Engineer: The target is a hydroxymyristoyl-ACP dehydratase from Gammaproteobacteria. Its site combines helices, strands and loops, and the binder is an antibody Fv.

Target: MPATHSPPRARHCAGAQVPAGHPCLAGHFPGNPVVPAVVLLERVLDALHAWRGPQWRLHRIVAAKFVSALRPDERFDIELTMDGTRLDFRCQSDGRLLAHGSWEVAQ

Starting design: VH: EVQLVESGGNLVQPGGSLRLSCEVSGFDWELFAFSWVRQAPGQGLEWLSIIIPDGKTYYAESVKDRFTISRPDSKNTLYLQMNSLRAEDTGTYFCARILKVGTFLDAVWGQGTTVTVSS VL: DIQMTQSPSSLSASVGDRVTITCQASQDISDYLNWYQQKPGKAPKLLIYGADSLQTGVSSKFSGSGSGTHFTLTISSLQPEDIATYYCQQSYSNRYSFGGGTKVEIK

The two are predicted to dock like this:
């Protein structure tokens, strides 16, 4: 474990993707589909559940910024950082920022 | 800053048709679902329809096959096409913008437009 | 479809009273339960989402509780501005439904 001089914020990284056949893509920009922004937030919640357990809920969206679109089958990483009930997230695909924000979460 | 403005409510005869519009400012189709809810005079709220970000639509059984929700790609406008209107369709029709992520929900409502179905 | 049964259908209470309204779902809806306030001639206003999460800008006199099939909305100290009809609404299904409403008056 790395040494620290103060307690670090708890941190978790997960990989994710939305397959080309995912139902959310039907009827959405046929011929050049992109993943709806809300699906990225759903994947962030899935990552929180996998990391901390399904009892954790999104209580409040403090900030959410969507910078670039995710394409079907494009893999991306979700970085979560948690301090008490504050959850910060970043979604990136090969260095390209997709989304970032802060949630208040609760059990 | 977000505004939803319904329009198109009118007096119409039974069996007639009407198209309601909901103009949405400051929106992002990618993030939000949109819903129609009605309220008969002196009665409670009745959910009618929703279109979710992926484009799928759902309807209350009472209006299925008579009403169609749609959002054209090039417009900031949500529509409700209402066919085969009946007296019981009389009421105020609200549109709502919904962000849902798990149990988190945010909803912003318009002020409503009034439909009267009468001979 | 999910039936939402709300009680009482109406109530009358004195200024300063604690008011409790209940809502019951016909099936387990976890915490997918929201509360709205509607004043005469106005659009509904979201008060509580996710059973117990207070919407931004809503007074902390409102609180929600419950999970599964039984839910409550509490007004800690009833005031004249709280005269309204209150609705529960489930968002567990994409086919939403509302309770029948509770009309609250001052006696």
């Amino acid at each position: 474990m790395p040494a620290t001089h103060s307690p670090p914020r708890a941190r978790h990284c997960a990989g994710a993707q939305v397959p080309a056949g995912h139902p959310c893509l039907a009827g959405h920009f046929p011929g050049n589909p992109v993943v709806p922004a809300v699906v990225l937030l759903e994947r962030v919640l899935d990552a929180l559940h996998a990391w901390r357990g399904p009892q954790w809920r999104l209580h409040r969206i403090v900030a959410a910024k969507f910078v670039s679109a995710l394409r079907p089958d494009e893999r991306f990483d979700i970085e979560l950082t948690m301090d008490g009930t504050r959850l910060d997230f970043r979604c990136q695909s090969d260095g390209r920022l997709l989304a970032h924000g802060s949630w208040e979460v609760a059990q | 800053e977000v505004q939803l403005v319904e329009s198109g409510g009118n007096l119409v005869q039974p069996g007639g048709s009407l198209r309601l519009s909901c103009e949405v400012s400051g929106f992002d189709w990618e993030l939000f679902a949109f819903s129609w809810v009605r309220q008969a005079p002196g009665q409670g709220l009745e959910w009618l329809s929703i279109i979710i970000p992926d484009g799928k639509t759902y309807y209350a059984e009472s209006v299925k096959d008579r009403f169609t929700i749609s959002r054209p790609d090039s417009k900031n406008t949500l529509y409700l096409q209402m066919n085969s209107l009946r007296a019981e369709d009389t009421g105020t029709y609200f549109c709502a913008r919904i962000l849902k992520v798990g149990t988190f929900l945010d909803a912003v409502w318009g002020q409503g437009t009034t439909v009267t179905v009468s001979s | 479809d999910i039936q939402m049964t709300q009680s009482p259908s109406s109530l009358s209470a004195s200024v300063g009273d604690r008011v409790t309204i209940t809502c019951q779902a016909s099936q387990d809806i976890s915490d997918y339960l929201n509360w709205y306030q509607q004043k005469p001639g106005k659009a509904p206003k979201l008060l509580i989402y996710g059973a117990d999460s207070l919407q931004t800008g809503v007074s902390s006199k409102f609180s929600g509780s419950g999970s599964g099939t039984h839910f409550t909305l509490t007004i800690s100290s009833l005031q004249p501005e709280d005269i309204a009809t209150y609705y529960c609404q489930q968002s567990y299904s994409n086919r939403y439904s509302f309770g029948g409403g509770t009309k609250v008056e001052i006696k």

Analyst: The structures are computed, as is every verdict on whether binding improves, declines or holds; nothing is measured. Numbering runs sequentially along each chain. Binder residues carry VH or VL, and unprefixed residues are the target's.

Engineer: The first step is VH L99->F/T103->V with VL S53->G/L54->F. The original VH pair grazes target V38, I61 and R57, and the VL pair R57 and H59. What happens?

Analyst: Predicted affinity falls sharply, so the start remains the current lead. No reliable pose emerges to show which replacement is responsible.

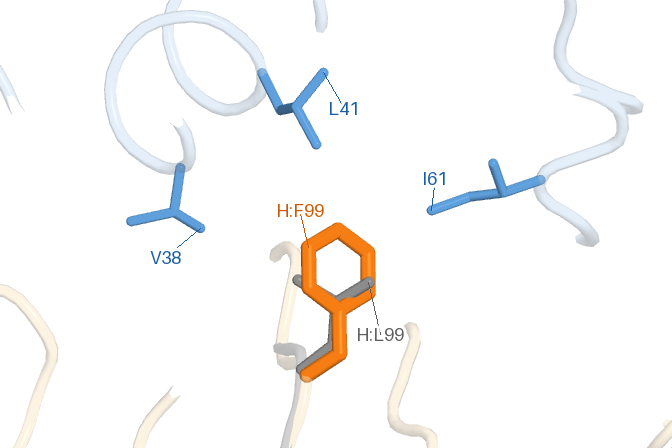
VH L99->F overlaid on the earlier pose near target V38, L41 and I61, with the old side chain gray, the new orange and target residues blue. Only one of the repeated predictions is pictured each time, with dashes for its possible hydrogen bonds; the text goes by what most predictions agree on, which may be fewer bonds.

Engineer: What about VH E30->M/D54->Q with VL D31->R/Y49->S? VH E30 lies against H28, P36 and A37, and VH D54 against C24. VL D31 grazes R57, and VL Y49 hydrogen-bonds to the H59 backbone.

Analyst: This is predicted to bind better and becomes the current lead. VH M30 meets F29, V34 and P36, keeping the backbone hydrogen bonds to A37 and V38, and VH Q54 stays on C24. VL R31 rests against R57 despite their like charges, while VL S49 and VL G50 lose hydrogen bonds. Methionine plausibly suits the nonpolar loop, but no replacement is isolated.

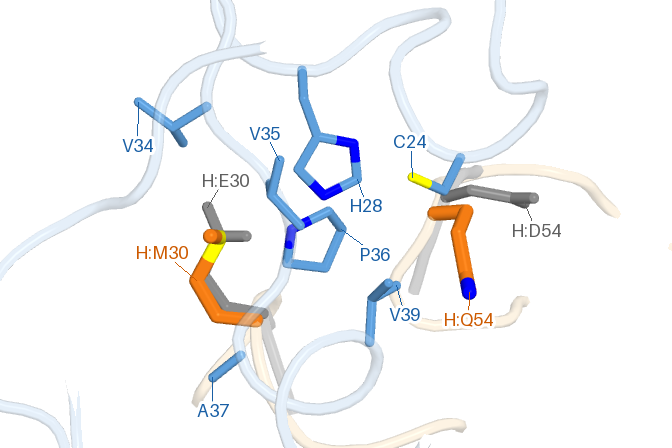
VH E30->M/D54->Q near target C24, H28, V34, P36 and A37.

Engineer: Next is VH L99->E/T103->Y in CDR-H3. The leucine sits against I61, and the threonine brushes R57.

Analyst: The modelled interaction gets much weaker. In a different pose, the glutamate only skims A37 and V38, and the tyrosine A26. A charge may be costly in these nonpolar surroundings.

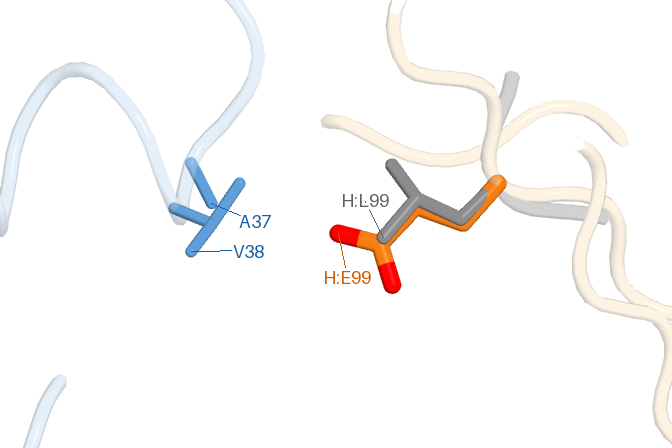
VH L99->E near target A37 and V38, with the old binder overlaid on the new pose.

Engineer: And VH G55->W with VL T56->S? The glycine has no stable contact, and the threonine just reaches R60.

Analyst: Predicted affinity is about level, so neither is kept. The tryptophan lies against H28 and hydrogen-bonds to it, while the serine has no lasting partner. Added contact need not bring a net gain.

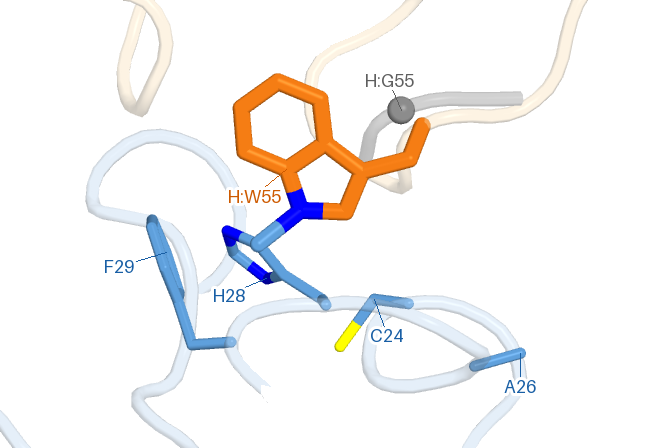
VH G55->W near target C24, A26, H28 and F29.

Engineer: How about VH L31->I/V101->R/G102->T with VL L54->Q? VH L31 contacts V38 and F66, and VH V101 sits among L41, L45 and L58. VH G102 grazes L45, and VL L54 grazes H59.

Analyst: It is predicted to bind far more weakly, with no dependable pose. Arginine probably fits poorly among three leucines, though the other replacements may contribute.

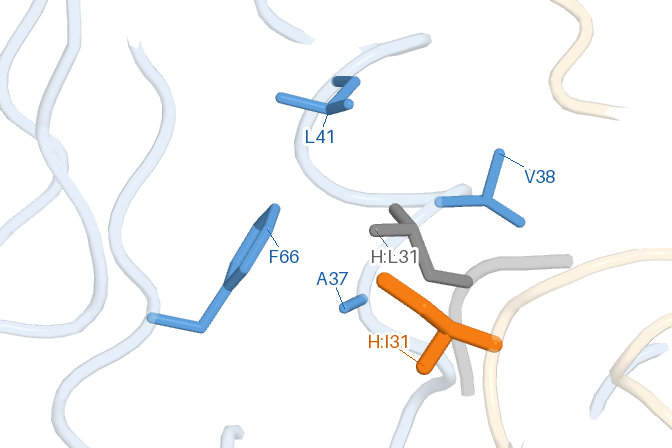
VH L31->I overlaid on the earlier pose near target V38 and F66.

Engineer: Take VH V101->M with VL R31->F/G50->N/T56->V. The valine occupies that leucine patch, and VL R31 rests on R57. VL G50 skims R57, and VL T56 skims R60.

Analyst: This underperforms badly in silico and cannot be placed with confidence. Methionine is nonpolar but longer than valine, so size might matter, although the VL changes cloud that inference.

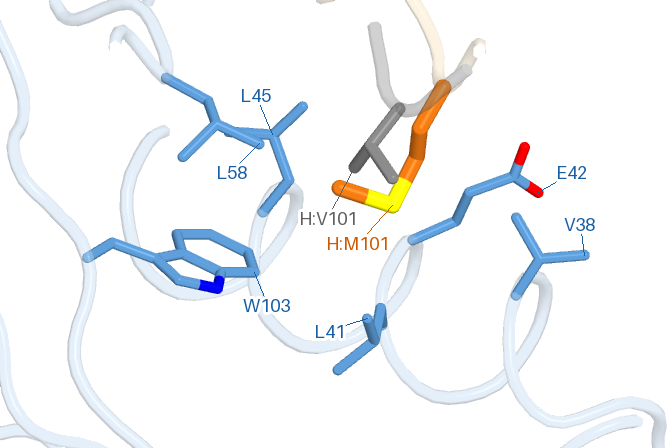
VH V101->M near target L41, E42, L45 and L58.

Engineer: What of VH M30->E with VL R31->Y? The methionine covers F29, V34 and P36, and the arginine adjoins R57.

Analyst: Modelled binding is essentially unchanged, and the current lead stays. Glutamate loses the packing but keeps both backbone bonds. Tyrosine meets R57 without repulsion, and VL G50 regains its bond there. Either these effects cancel, or the backbone matters more than the side chain at VH 30.

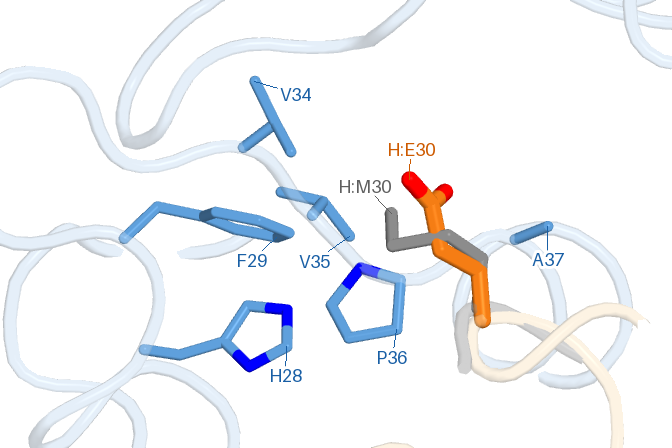
VH M30->E near target F29, V34, P36 and A37.

Engineer: Now VH P53->T/V101->S with VL S53->V/L54->V. The proline touches V38, and its backbone bonds to H28. VH V101 meets the leucines, VL S53 hydrogen-bonds to H59, and VL L54 brushes it.

Analyst: Predicted affinity falls steeply, leaving no trustworthy pose. A small polar serine may leave the leucine patch poorly covered, but its effect is not separable.

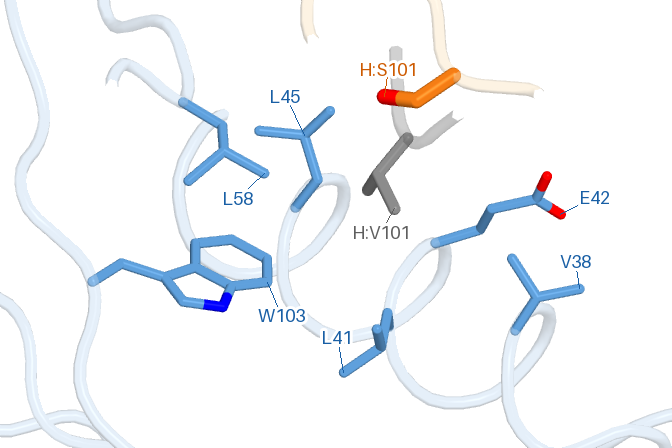
VH V101->S overlaid on the earlier pose near target L41, L45 and L58.

Engineer: Consider VH G55->Q with VL R31->M/G50->I/L54->V. VH G55 has no regular partner, and VL R31 leans on R57. VL G50 and VL L54 lightly touch R57 and H59, respectively.

Analyst: It is predicted to bind far worse. Glutamine reaches G27, but the new VL residues only skim the R57 to R60 strand. VH M30 loses V34, P36 and its A37 bond, suggesting that the disturbance spreads across the interface.

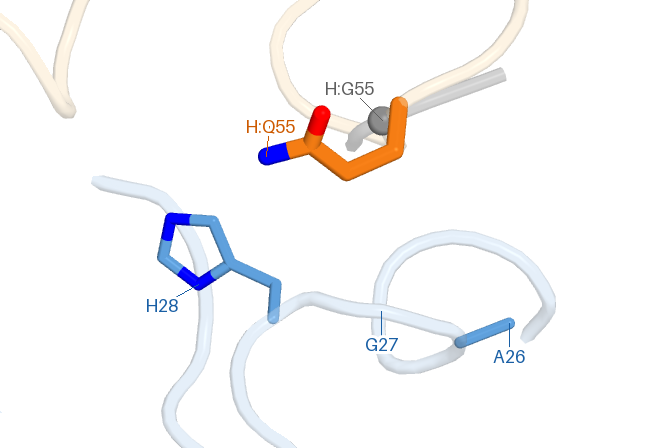
VH G55->Q near target A26, G27 and H28.

Engineer: And VH L31->F/F104->I with VL D52->S/S53->K? VH L31 meets V38 and F66, and VH F104 spans L58 through I61. VL D52 forms a salt bridge with R57, and VL S53 bonds to H59.

Analyst: The modelled interaction gets far weaker, without a credible pose. Removing the salt bridge while adding a positive charge near R57 is one possible cause; reshaping two nonpolar contacts is another.

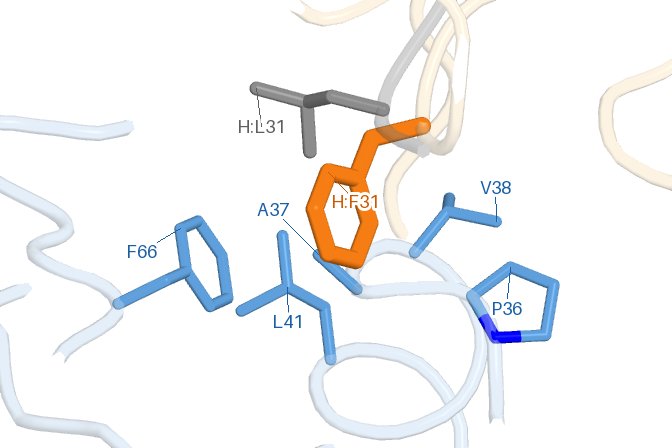
VH L31->F overlaid on the earlier pose near target V38 and F66.

Engineer: Then comes VH W29->N with VL S53->L. The tryptophan grazes H28, and the serine touches and hydrogen-bonds to H59.

Analyst: Predicted affinity rises, making this the current lead. The asparagine has no stable contact, while the leucine lies against R57 and H59. VH M30 adds H28, VH V101 adds E42, and VL G50 bonds to R57 again, though VH F104 loses R60. Leucine may cover the strand better, but removing the tryptophan could also help.

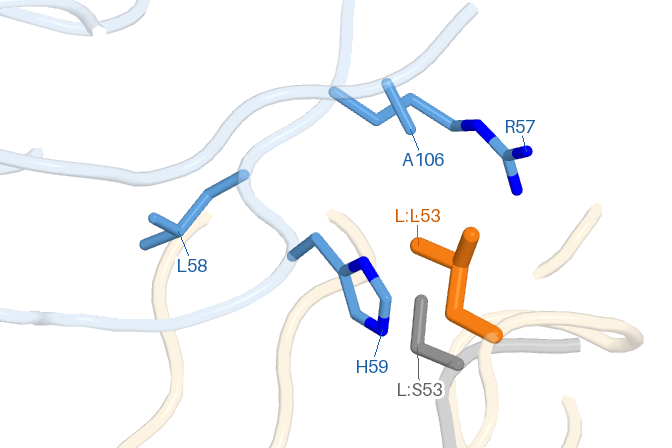
VL S53->L near target R57, L58, H59 and A106.

Engineer: What about VH P53->N/F104->I with VL L54->I/T56->N? The proline meets V38, and the phenylalanine L58, H59 and I61. The VL L54 backbone bonds to H59, and VL T56 brushes R60.

Analyst: It underperforms heavily in silico, and the pose shifts. VH N53 meets C24, VH I104 lacks the H59 contact, and VL N56 bonds to the I61 and V62 backbones. VH M30 loses H28, P36 and its A37 bond. The proline or the aromatic ring may help hold the binder in register.

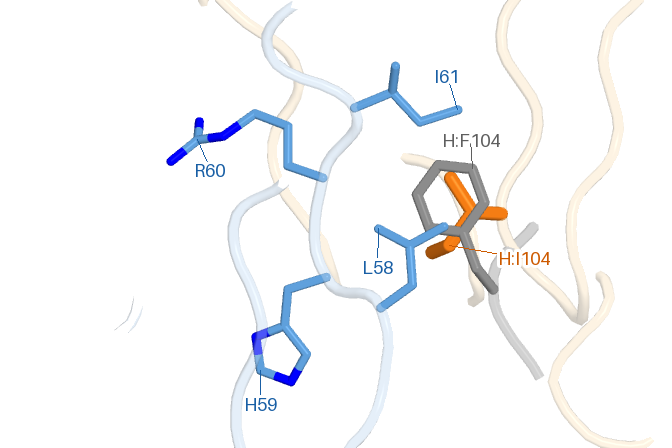
VH F104->I near target L58, H59, R60 and I61.

Engineer: How does VH M30->E/F104->Y fare? The methionine covers H28, F29, V34 and P36, and the phenylalanine lies along the strand.

Analyst: Predicted binding holds about steady, so the current lead stands. Tyrosine keeps the same three partners, glutamate trades packing for another bond to the A37 backbone, and VL T56 bonds to R60. Either aromatic ring seems acceptable.

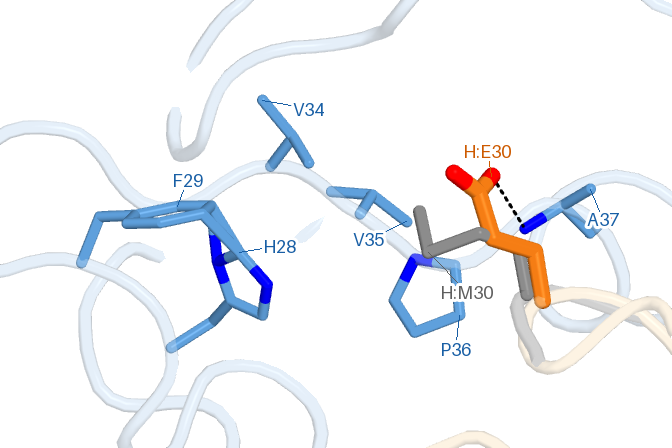
VH M30->E near target H28, F29, V34, P36 and A37.

Engineer: Suppose it is VH M30->E/Q54->D/F104->Y with VL L53->S. Beyond the same loop and strand contacts, VH Q54 touches C24, and VL L53 covers R57 and H59.

Analyst: That is predicted to bind more weakly. The glutamate bonds to H28, and the aspartate and tyrosine retain their positions' partners. However, the serine only grazes the strand, and VL L54 loses its H59 bond. Comparison with the previous step implicates the two added reversions, perhaps through lost leucine packing.

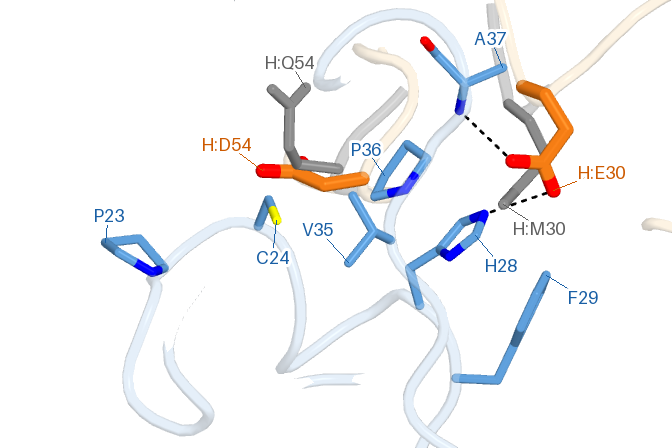
VH M30->E/Q54->D near target P23, C24, H28 and A37.

Engineer: And VH P53->Y/F104->V? The proline rests on V38, and the phenylalanine on L58, H59 and I61.

Analyst: Predicted affinity falls a long way. Tyrosine contacts H28, P36 and V38, and valine keeps the strand partners. Yet the pose shifts, bringing VH F27 onto V67 through A69 and costing VH M30 its A37 bond and some packing. Shape probably matters at one or both positions.

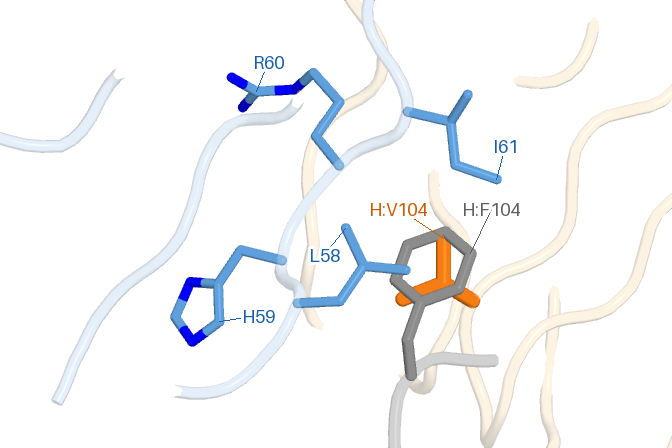
VH F104->V near target L58, H59, R60 and I61.

Engineer: Which design is best overall?

Analyst: The one carrying VH W29->N/E30->M/D54->Q and VL D31->R/Y49->S/S53->L. It is predicted to bind more tightly than the start, with a confidently modelled interface.

Final design: VH: EVQLVESGGNLVQPGGSLRLSCEVSGFDNMLFAFSWVRQAPGQGLEWLSIIIPQGKTYYAESVKDRFTISRPDSKNTLYLQMNSLRAEDTGTYFCARILKVGTFLDAVWGQGTTVTVSS VL: DIQMTQSPSSLSASVGDRVTITCQASQDISRYLNWYQQKPGKAPKLLISGADLLQTGVSSKFSGSGSGTHFTLTISSLQPEDIATYYCQQSYSNRYSFGGGTKVEIK

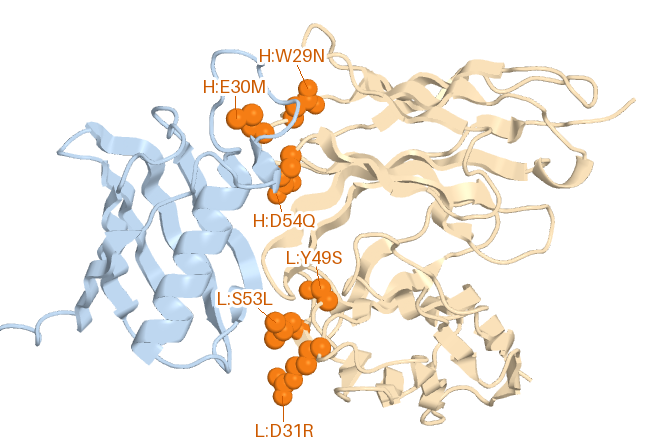
The final complex, with the target pale blue, the binder pale orange and side chains that differ from the start as orange spheres.

Engineer: What does this target want from a binder?

Analyst: The predictions favor backbone bonds from VH 30 to A37 and V38, which methionine and glutamate both supply. Around them, they favor nonpolar packing: VH L31 and VH P53 on V38, VH L99 on I61, a compact VH V101 among the leucines, and an aromatic VH 104 along L58, H59 and I61. At R57, they favor an acidic VL D52 beside a nonpolar VL L53.

They disfavor designs that put charge at VH 99 or VH 101, shrink VH 104 to an aliphatic side chain, replace VH P53 or remove the salt bridge. Those warnings come from combined replacements, so each remains an inference.